Side-chain substitutions in a minibinder designed against dUTPase

The target was dUTPase, with the sequence: MNLKKLFELQRQLDERIEQEHPRQDGEDRLEKKILALAVEVGELANETRCFKFWSVKPPSEQAVILEEYADVLRFGLSIGLDILDEMYLDFFPFHWDNITRQFIEIFARIGELGFVIKTGGKRWIKYEYEQLMRLIFGLAPLLGFTWEQVMDAYLRKNAINYERQDSGVY

The starting design was an 82-residue minibinder: GVDVESATVDDFKRIAEEEGNLILFKVVKAFRYLQENGGDEAIQADLRKKVAQALKDGDEDKLVDPLAQLTDQVYIVIPRNQ

Computed backbone of the complex, before any changes:
């Protein structure tokens, strides 16, 4: 997977959003992005229905799940643009053997990241970001997606988000 | 203080509790997991010395490097589907 390309595409989208919605002096959007990531992870989990032991409904179609995964990836990349001095990540992707556990571990790392952006130095923040992204990237094959599918979905989502930003709908 | 050559994970736990050192709590957790799950003993011994040296130096930021290595070892020993 070409992470340099993904970060560059995300940077262009983030710059467009900044132009259309200039931040106020002193505004910190990083916390808002971390909360947005948590919400998107929850939405993705809902489409998989992996935790709904009380229901017989099947998971959503793979195309729907992939679109929600692309939303998760988009916010994950946007957070990295705010945190990292260079777009170099030192990890290997990892997944548990259980989708529900993978989501729990992702939520735990989102919480850790939210904590350390307020209390940690740059090394600690990068470490927690890397552990989070290790799990987000590992989630794709666990859900049955190839990296080509992920890239294609990200490109479609980025184009859709660009259109919505121009119209004021985001 | 901590003795670099003989420091134990129990020493690290005690220090973490006394100082409220959150990075060191993560270090202790990673060591405990490796101990319980058959982590490489030589790697653990090396990392205990690096952690003890960081504590002796009084530089908490130096704990991140051994924490990252411990975390990688944790992910290596986690069972996976075949």
């Amino acid at each position: 997977m070409n992470l340099k390309k993904l970060f560059e595409l995300q940077r262009q989208l983030d710059e467009r959003i900044e132009q259309e919605h200039p931040r106020q002096d002193g505004e910190d959007r990083l916390e808002k992005k971390i909360l947005a990531l948590a919400v998107e992870v929850g939405e993705l989990a809902n489409e998989t229905r992996c935790f709904k032991f009380w229901s017989v409904k099947p998971p959503s179609e793979q195309a729907v799940i992939l679109e929600e995964y692309a939303d998760v990836l988009r916010f994950g990349l946007s957070i990295g643009l705010d945190i990292l001095d260079e777009m170099y990540l030192d990890f290997f992707p990892f997944h548990w053997d259980n989708i529900t556990r993978q989501f729990i571990e992702i939520f735990a790392r989102i919480g850790e990241l939210g904590f350390v952006i307020k209390t940690g130095g740059k090394r600690w923040i990068k470490y927690e970001y890397e552990q989070l992204m290790r799990l987000i990237f590992g989630l794709a094959p666990l859900l049955g997606f190839t990296w080509e599918q992920v890239m294609d979905a990200y490109l479609r989502k980025n184009a859709i988000n660009y259109e919505r930003q121009d119209s004021g709908v985001y | 203080g901590v003795d670099v050559e003989s420091a134990t994970v129990d020493d690290f736990k005690r220090i973490a509790e006394e100082e409220g050192n959150l990075i060191l709590f993560k270090v202790v957790k990673a060591f405990r997991y490796l101990q319980e799950n058959g982590g490489d003993e030589a790697i653990q011994a090396d990392l205990r010395k690096k952690v003890a040296q960081a504590l002796k130096d009084g530089d908490e930021d130096k704990l991140v490097d051994p924490l990252a290595q411990l975390t990688d070892q944790v992910y290596i020993v986690i069972p996976r589907n075949q």

All structures and outcomes below came from a structure prediction model, and none has been tested experimentally.

The first variant, R48I, was far inferior to the starting design by the score. Arg48, in the binder's third helix, had made no stable contact with the target, yet with isoleucine there the complex could not be modelled with confidence. Lost contacts could not explain this, although the arginine may have supported the binder's own fold.

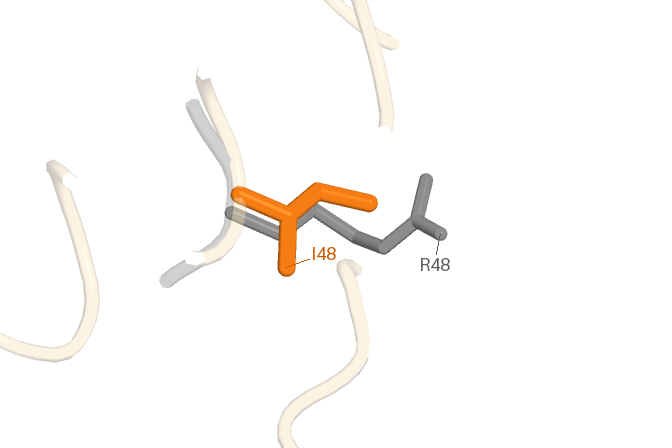
R48I, with no target residue near enough to draw; in the close-ups the old side chain is gray, the new one orange and target residues blue. Throughout, dashed lines are the polar contacts of just the one model drawn; the text goes by what most predictions agree on, which may be fewer bonds.

Y75G also proved far inferior. From the binder's fourth helix, Tyr75 had rested against the target's Phe92, Phe94 and Arg134, whereas the glycine variant had no reliable placement. Glycine removes the whole side chain and favors helices poorly, so both packing and helix stability probably suffered.

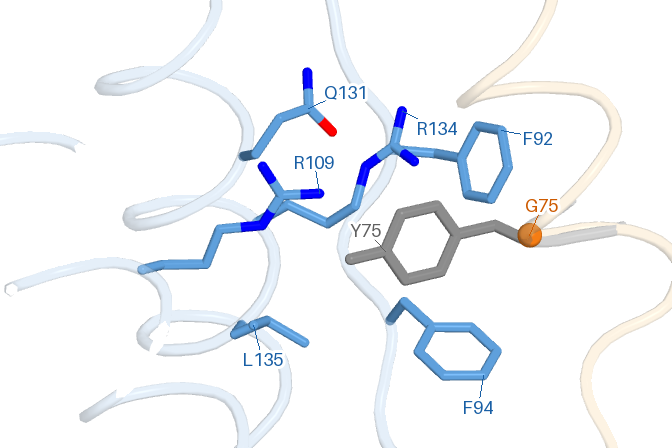
Y75G laid onto the earlier design's pose, with target residues including Phe92, Phe94 and Arg134.

With P79A the design was superior by the score, and this variant became the working design. Pro79, in the fourth helix, had no persistent target contact, but alanine packed against the target's Phe94. The binder's Gln82 also gained a hydrogen bond to the backbone of target His95 and a contact with Trp96. Removing the proline plausibly let the end of the chain settle along this target loop.

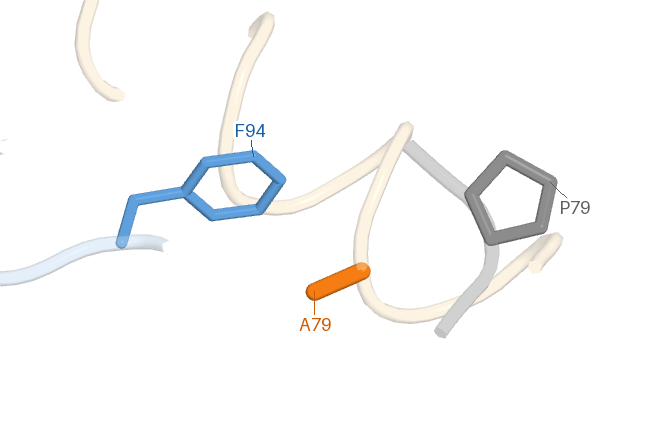
P79A beside Phe94 of the target.

K13Q left the score essentially unchanged and was not kept. Neither lysine nor glutamine at this position in the binder's first helix engaged the target, and the positive charge appeared dispensable.

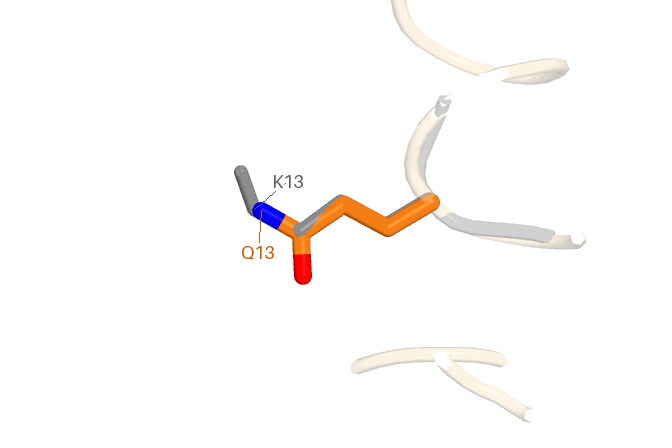
K13Q, with no target residue close enough to show.

The L67W variant was far inferior to the working design. Leu67 of the fourth helix had packed against the target's Tyr127, and with tryptophan the model found no convincing arrangement of the two proteins. The much larger, rigid indole probably did not fit the space that leucine had occupied.

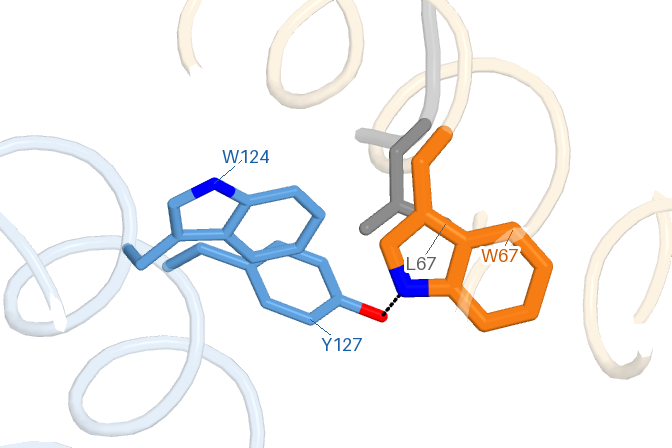
L67W with the target's Trp124 and Tyr127.

Q82Y was inferior by the score. In the working design the terminal Gln82 lay against target Trp96 and Asp97, hydrogen bonding to the backbone of His95 and Asp97 and additionally to Asp97 itself. Tyrosine kept the packing and the bond to the Asp97 backbone but lost the other bonds, while the binder's Ile76 lost its contact with target Phe92. An aromatic ring seemed an incomplete replacement for an amide, which can both donate and accept hydrogen bonds at the end of a flexible side chain.

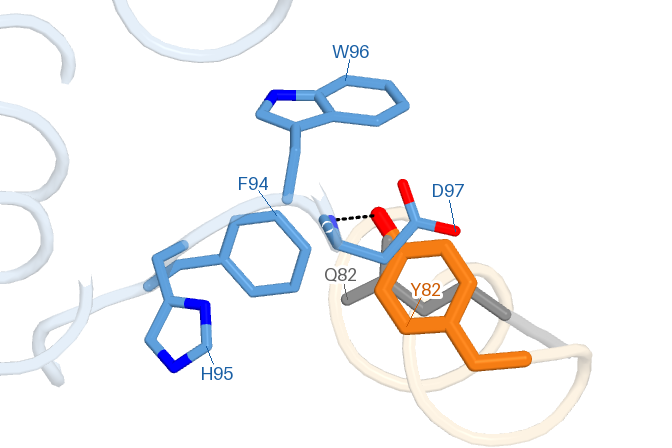
Q82Y with Phe94, His95, Trp96 and Asp97 of the target.

D61H came out about level with the working design and was set aside. Asp61, in the fourth helix, had formed a salt bridge with the target's Arg123 in the starting design, but by now only grazed it. Histidine made similarly faint contact with Gly121 and Arg123, suggesting that this peripheral position did not need a negative charge.

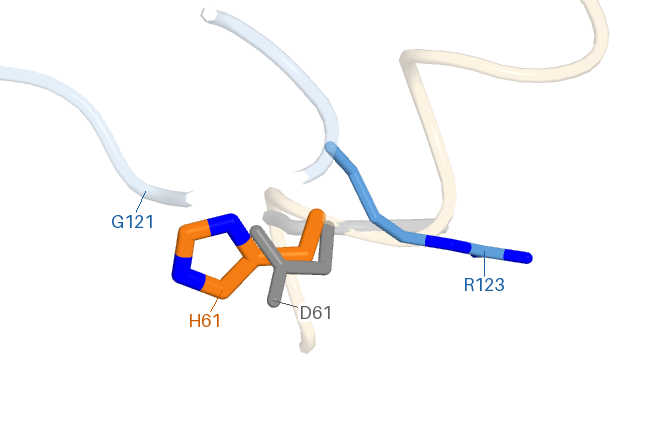
D61H near the target's Gly121 and Arg123.

The score ranked Y75I as inferior. Isoleucine still reached the target's Phe92, Phe94 and Arg134, although the neighboring binder residue Ile76 no longer packed on Phe92. Together with the glycine result, this suggested that hydrophobic bulk met part of the need. A broad aromatic ring probably suited the two phenylalanines and the flat guanidinium group of arginine better than a short, branched side chain.

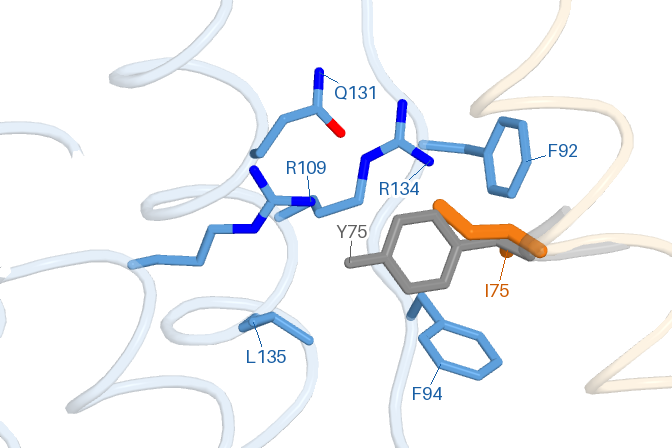
Y75I among target residues including Phe92, Phe94 and Arg134.

I76W made no appreciable difference to the score, and isoleucine was retained. Ile76 of the fourth helix had packed on the target's Phe92, which the larger tryptophan only brushed. That contact therefore seemed minor, and its loss was unlikely by itself to explain the Q82Y and Y75I results.

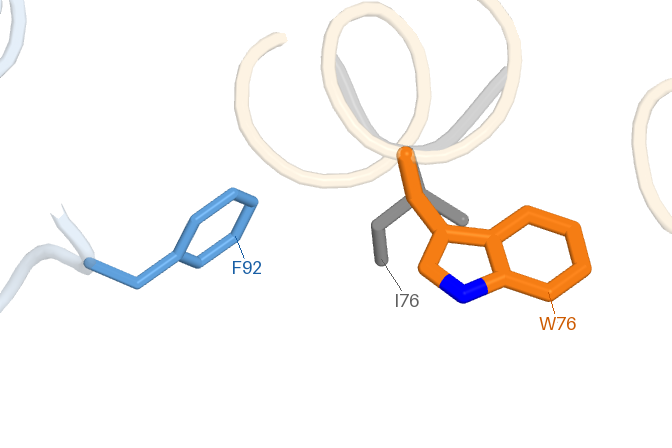
I76W next to Phe92 of the target.

D72P gave an inferior design by the score. The binder's Asp72 had packed on target Phe92 and formed a salt bridge with Arg134. Proline kept the packing but could not pair with the arginine, and Ile76 again lost touch with Phe92. Proline also lacks the backbone hydrogen that a helix needs, so the missing charge and a distorted fourth helix were both possible causes.

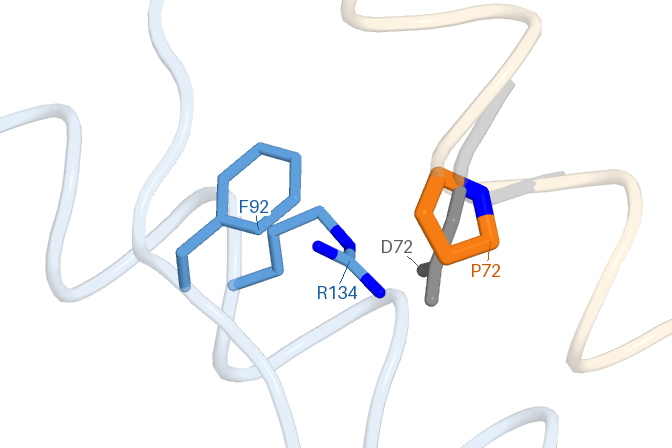
D72P with the target's Phe92 and Arg134.

F25K was superior by the score and joined P79A in the working design. Neither phenylalanine nor lysine at this position in the second helix made lasting contact with the target, so the interface contacts did not account for the gain. Lysine may have suited the binder's own surface better.

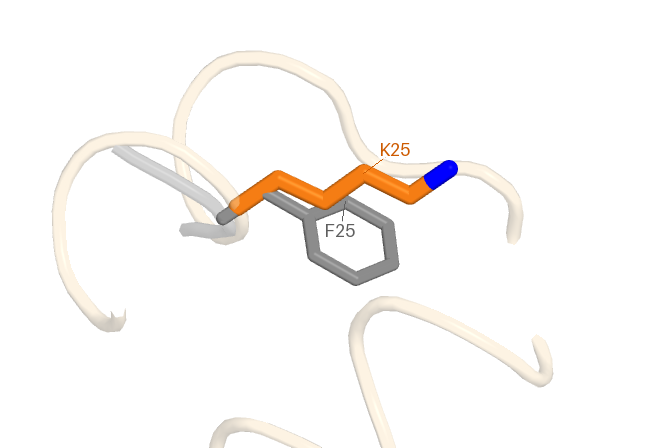
F25K, with no target residue within drawing distance.

Tried again on the new working design, K13Q was once more neither superior nor inferior. Both side chains still lacked stable target contacts, and the binder kept Lys13.

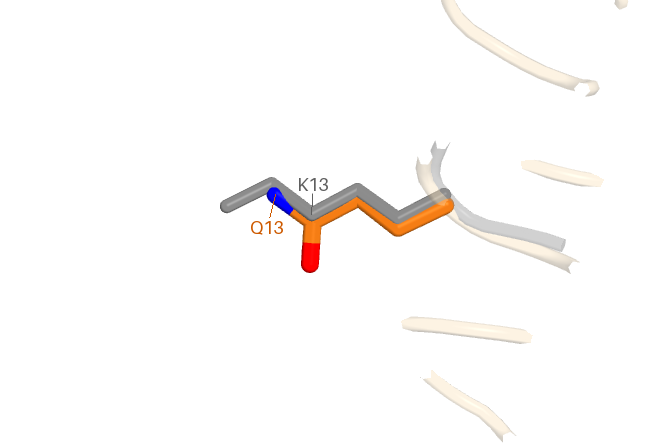
K13Q in the updated working design, with no target residue near enough to draw.

Q82A was far inferior by the score. The binder's glutamine had hydrogen bonded to target His95 and Asp97 and packed on Trp96 and Asp97, and alanine maintained none of these interactions. Farther away, the binder's Thr71 lost contact with target Gln131. Tyrosine had preserved some of the loop contacts at a smaller cost, which suggested that both reach and hydrogen bonding mattered at position 82.

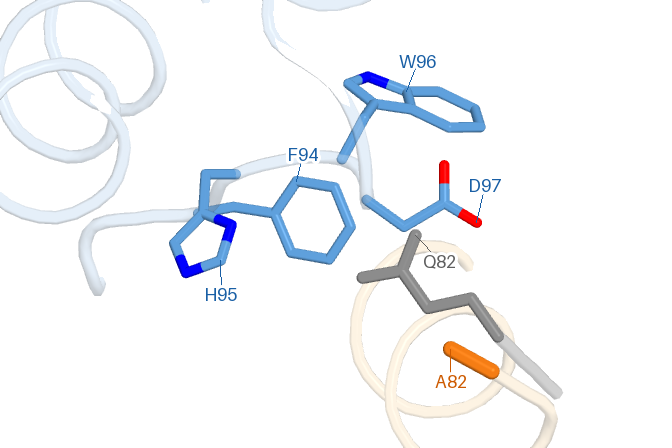
Q82A with the target's Phe94, His95, Trp96 and Asp97.

For E36D the score was about the same, and the substitution was not carried forward. It shortened an acidic side chain in the binder's second helix without changing its charge, and neither form had a regular partner on the target.

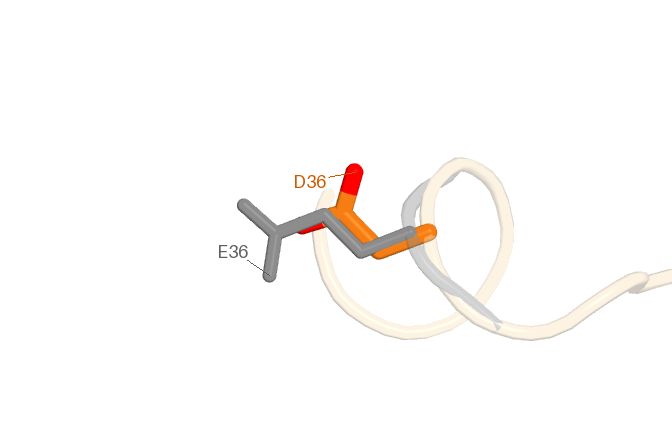
E36D, with no target residue close enough to show.

I78F turned out far inferior to the working design. Ile78, in the fourth helix, had packed against the target's Phe94 and Trp96; phenylalanine touched both and Asp97 as well. Contacts also shifted far from the substitution. The binder's Asp61 gained a hydrogen bond to target Trp124, and Leu63 and Leu67 came to rest on that residue, while Leu22 lost it and Thr71 separated from target Tyr127 and Gln131. The larger ring probably pushed the binder into a different seating, for which the new contacts did not compensate.

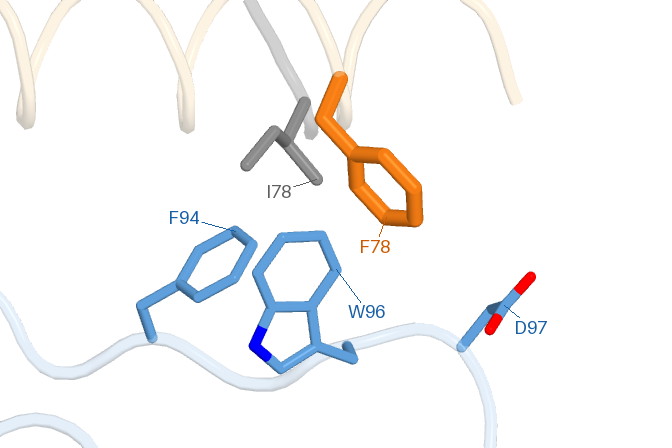
I78F with Phe94, Trp96 and Asp97 of the target.

P66A was superior by the score and was adopted into the working design. Neither residue made a stable target contact, so any benefit was presumably indirect. Position 66 lies in the fourth helix among the binder's Val64, Asp65 and Leu67, which all met the target, and alanine may have given them a more regular helical backbone.

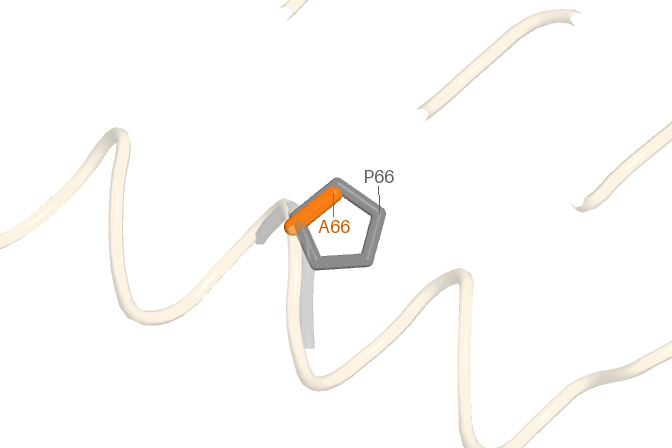
P66A, with no target residue near enough to draw.

The best design overall was P79A/F25K/P66A, which was far superior to the starting design by the score and had a confidently predicted interface. Its sequence was: GVDVESATVDDFKRIAEEEGNLILKKVVKAFRYLQENGGDEAIQADLRKKVAQALKDGDEDKLVDALAQLTDQVYIVIARNQ

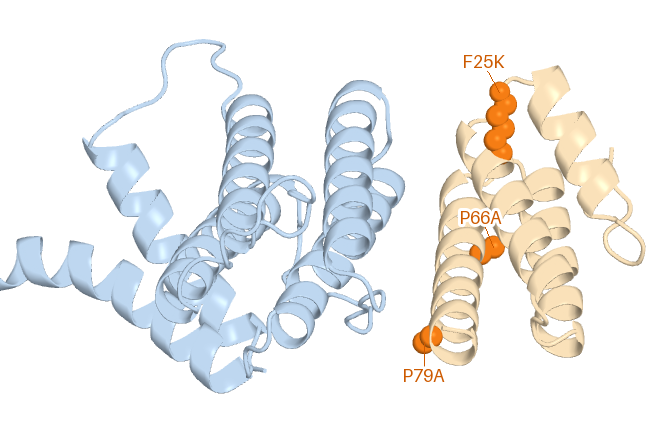
The whole final complex, with the target pale blue, the binder pale orange and the side chains that differ from the start as orange spheres.

For this target, the predictions favored a binder whose fourth helix carried most of the interface. Small to medium nonpolar side chains, Val64, Leu67 and Ala68, packed around target Tyr127, to which Thr71 hydrogen bonded, and the acidic Asp65 and Asp72 paired with target Arg123 and Arg134. From the second helix, Leu22 and Ile23 covered target Trp124, with Leu22 also reaching Phe115, while Lys26 formed salt bridges with target Glu112 and Glu128 despite the nearby Arg109. Of these binder positions, only 67 and 72 were varied, so the importance of the others rested on modelled contacts alone.

At the target loop running from Phe92 to Asp97, the predictions favored an aromatic residue at binder position 75, a compact hydrophobic one at 78, and a long, hydrogen-bonding glutamine at 82. They also preferred alanine to proline at 66 and 79 and lysine to phenylalanine at 25, and tolerated the substitutions tried at 13, 36, 61 and 76. They argued against large rings at 67 and 78, smaller side chains at 75, alanine or tyrosine at 82, proline at 72, and isoleucine in place of Arg48, even though that residue had no stable contact with the target.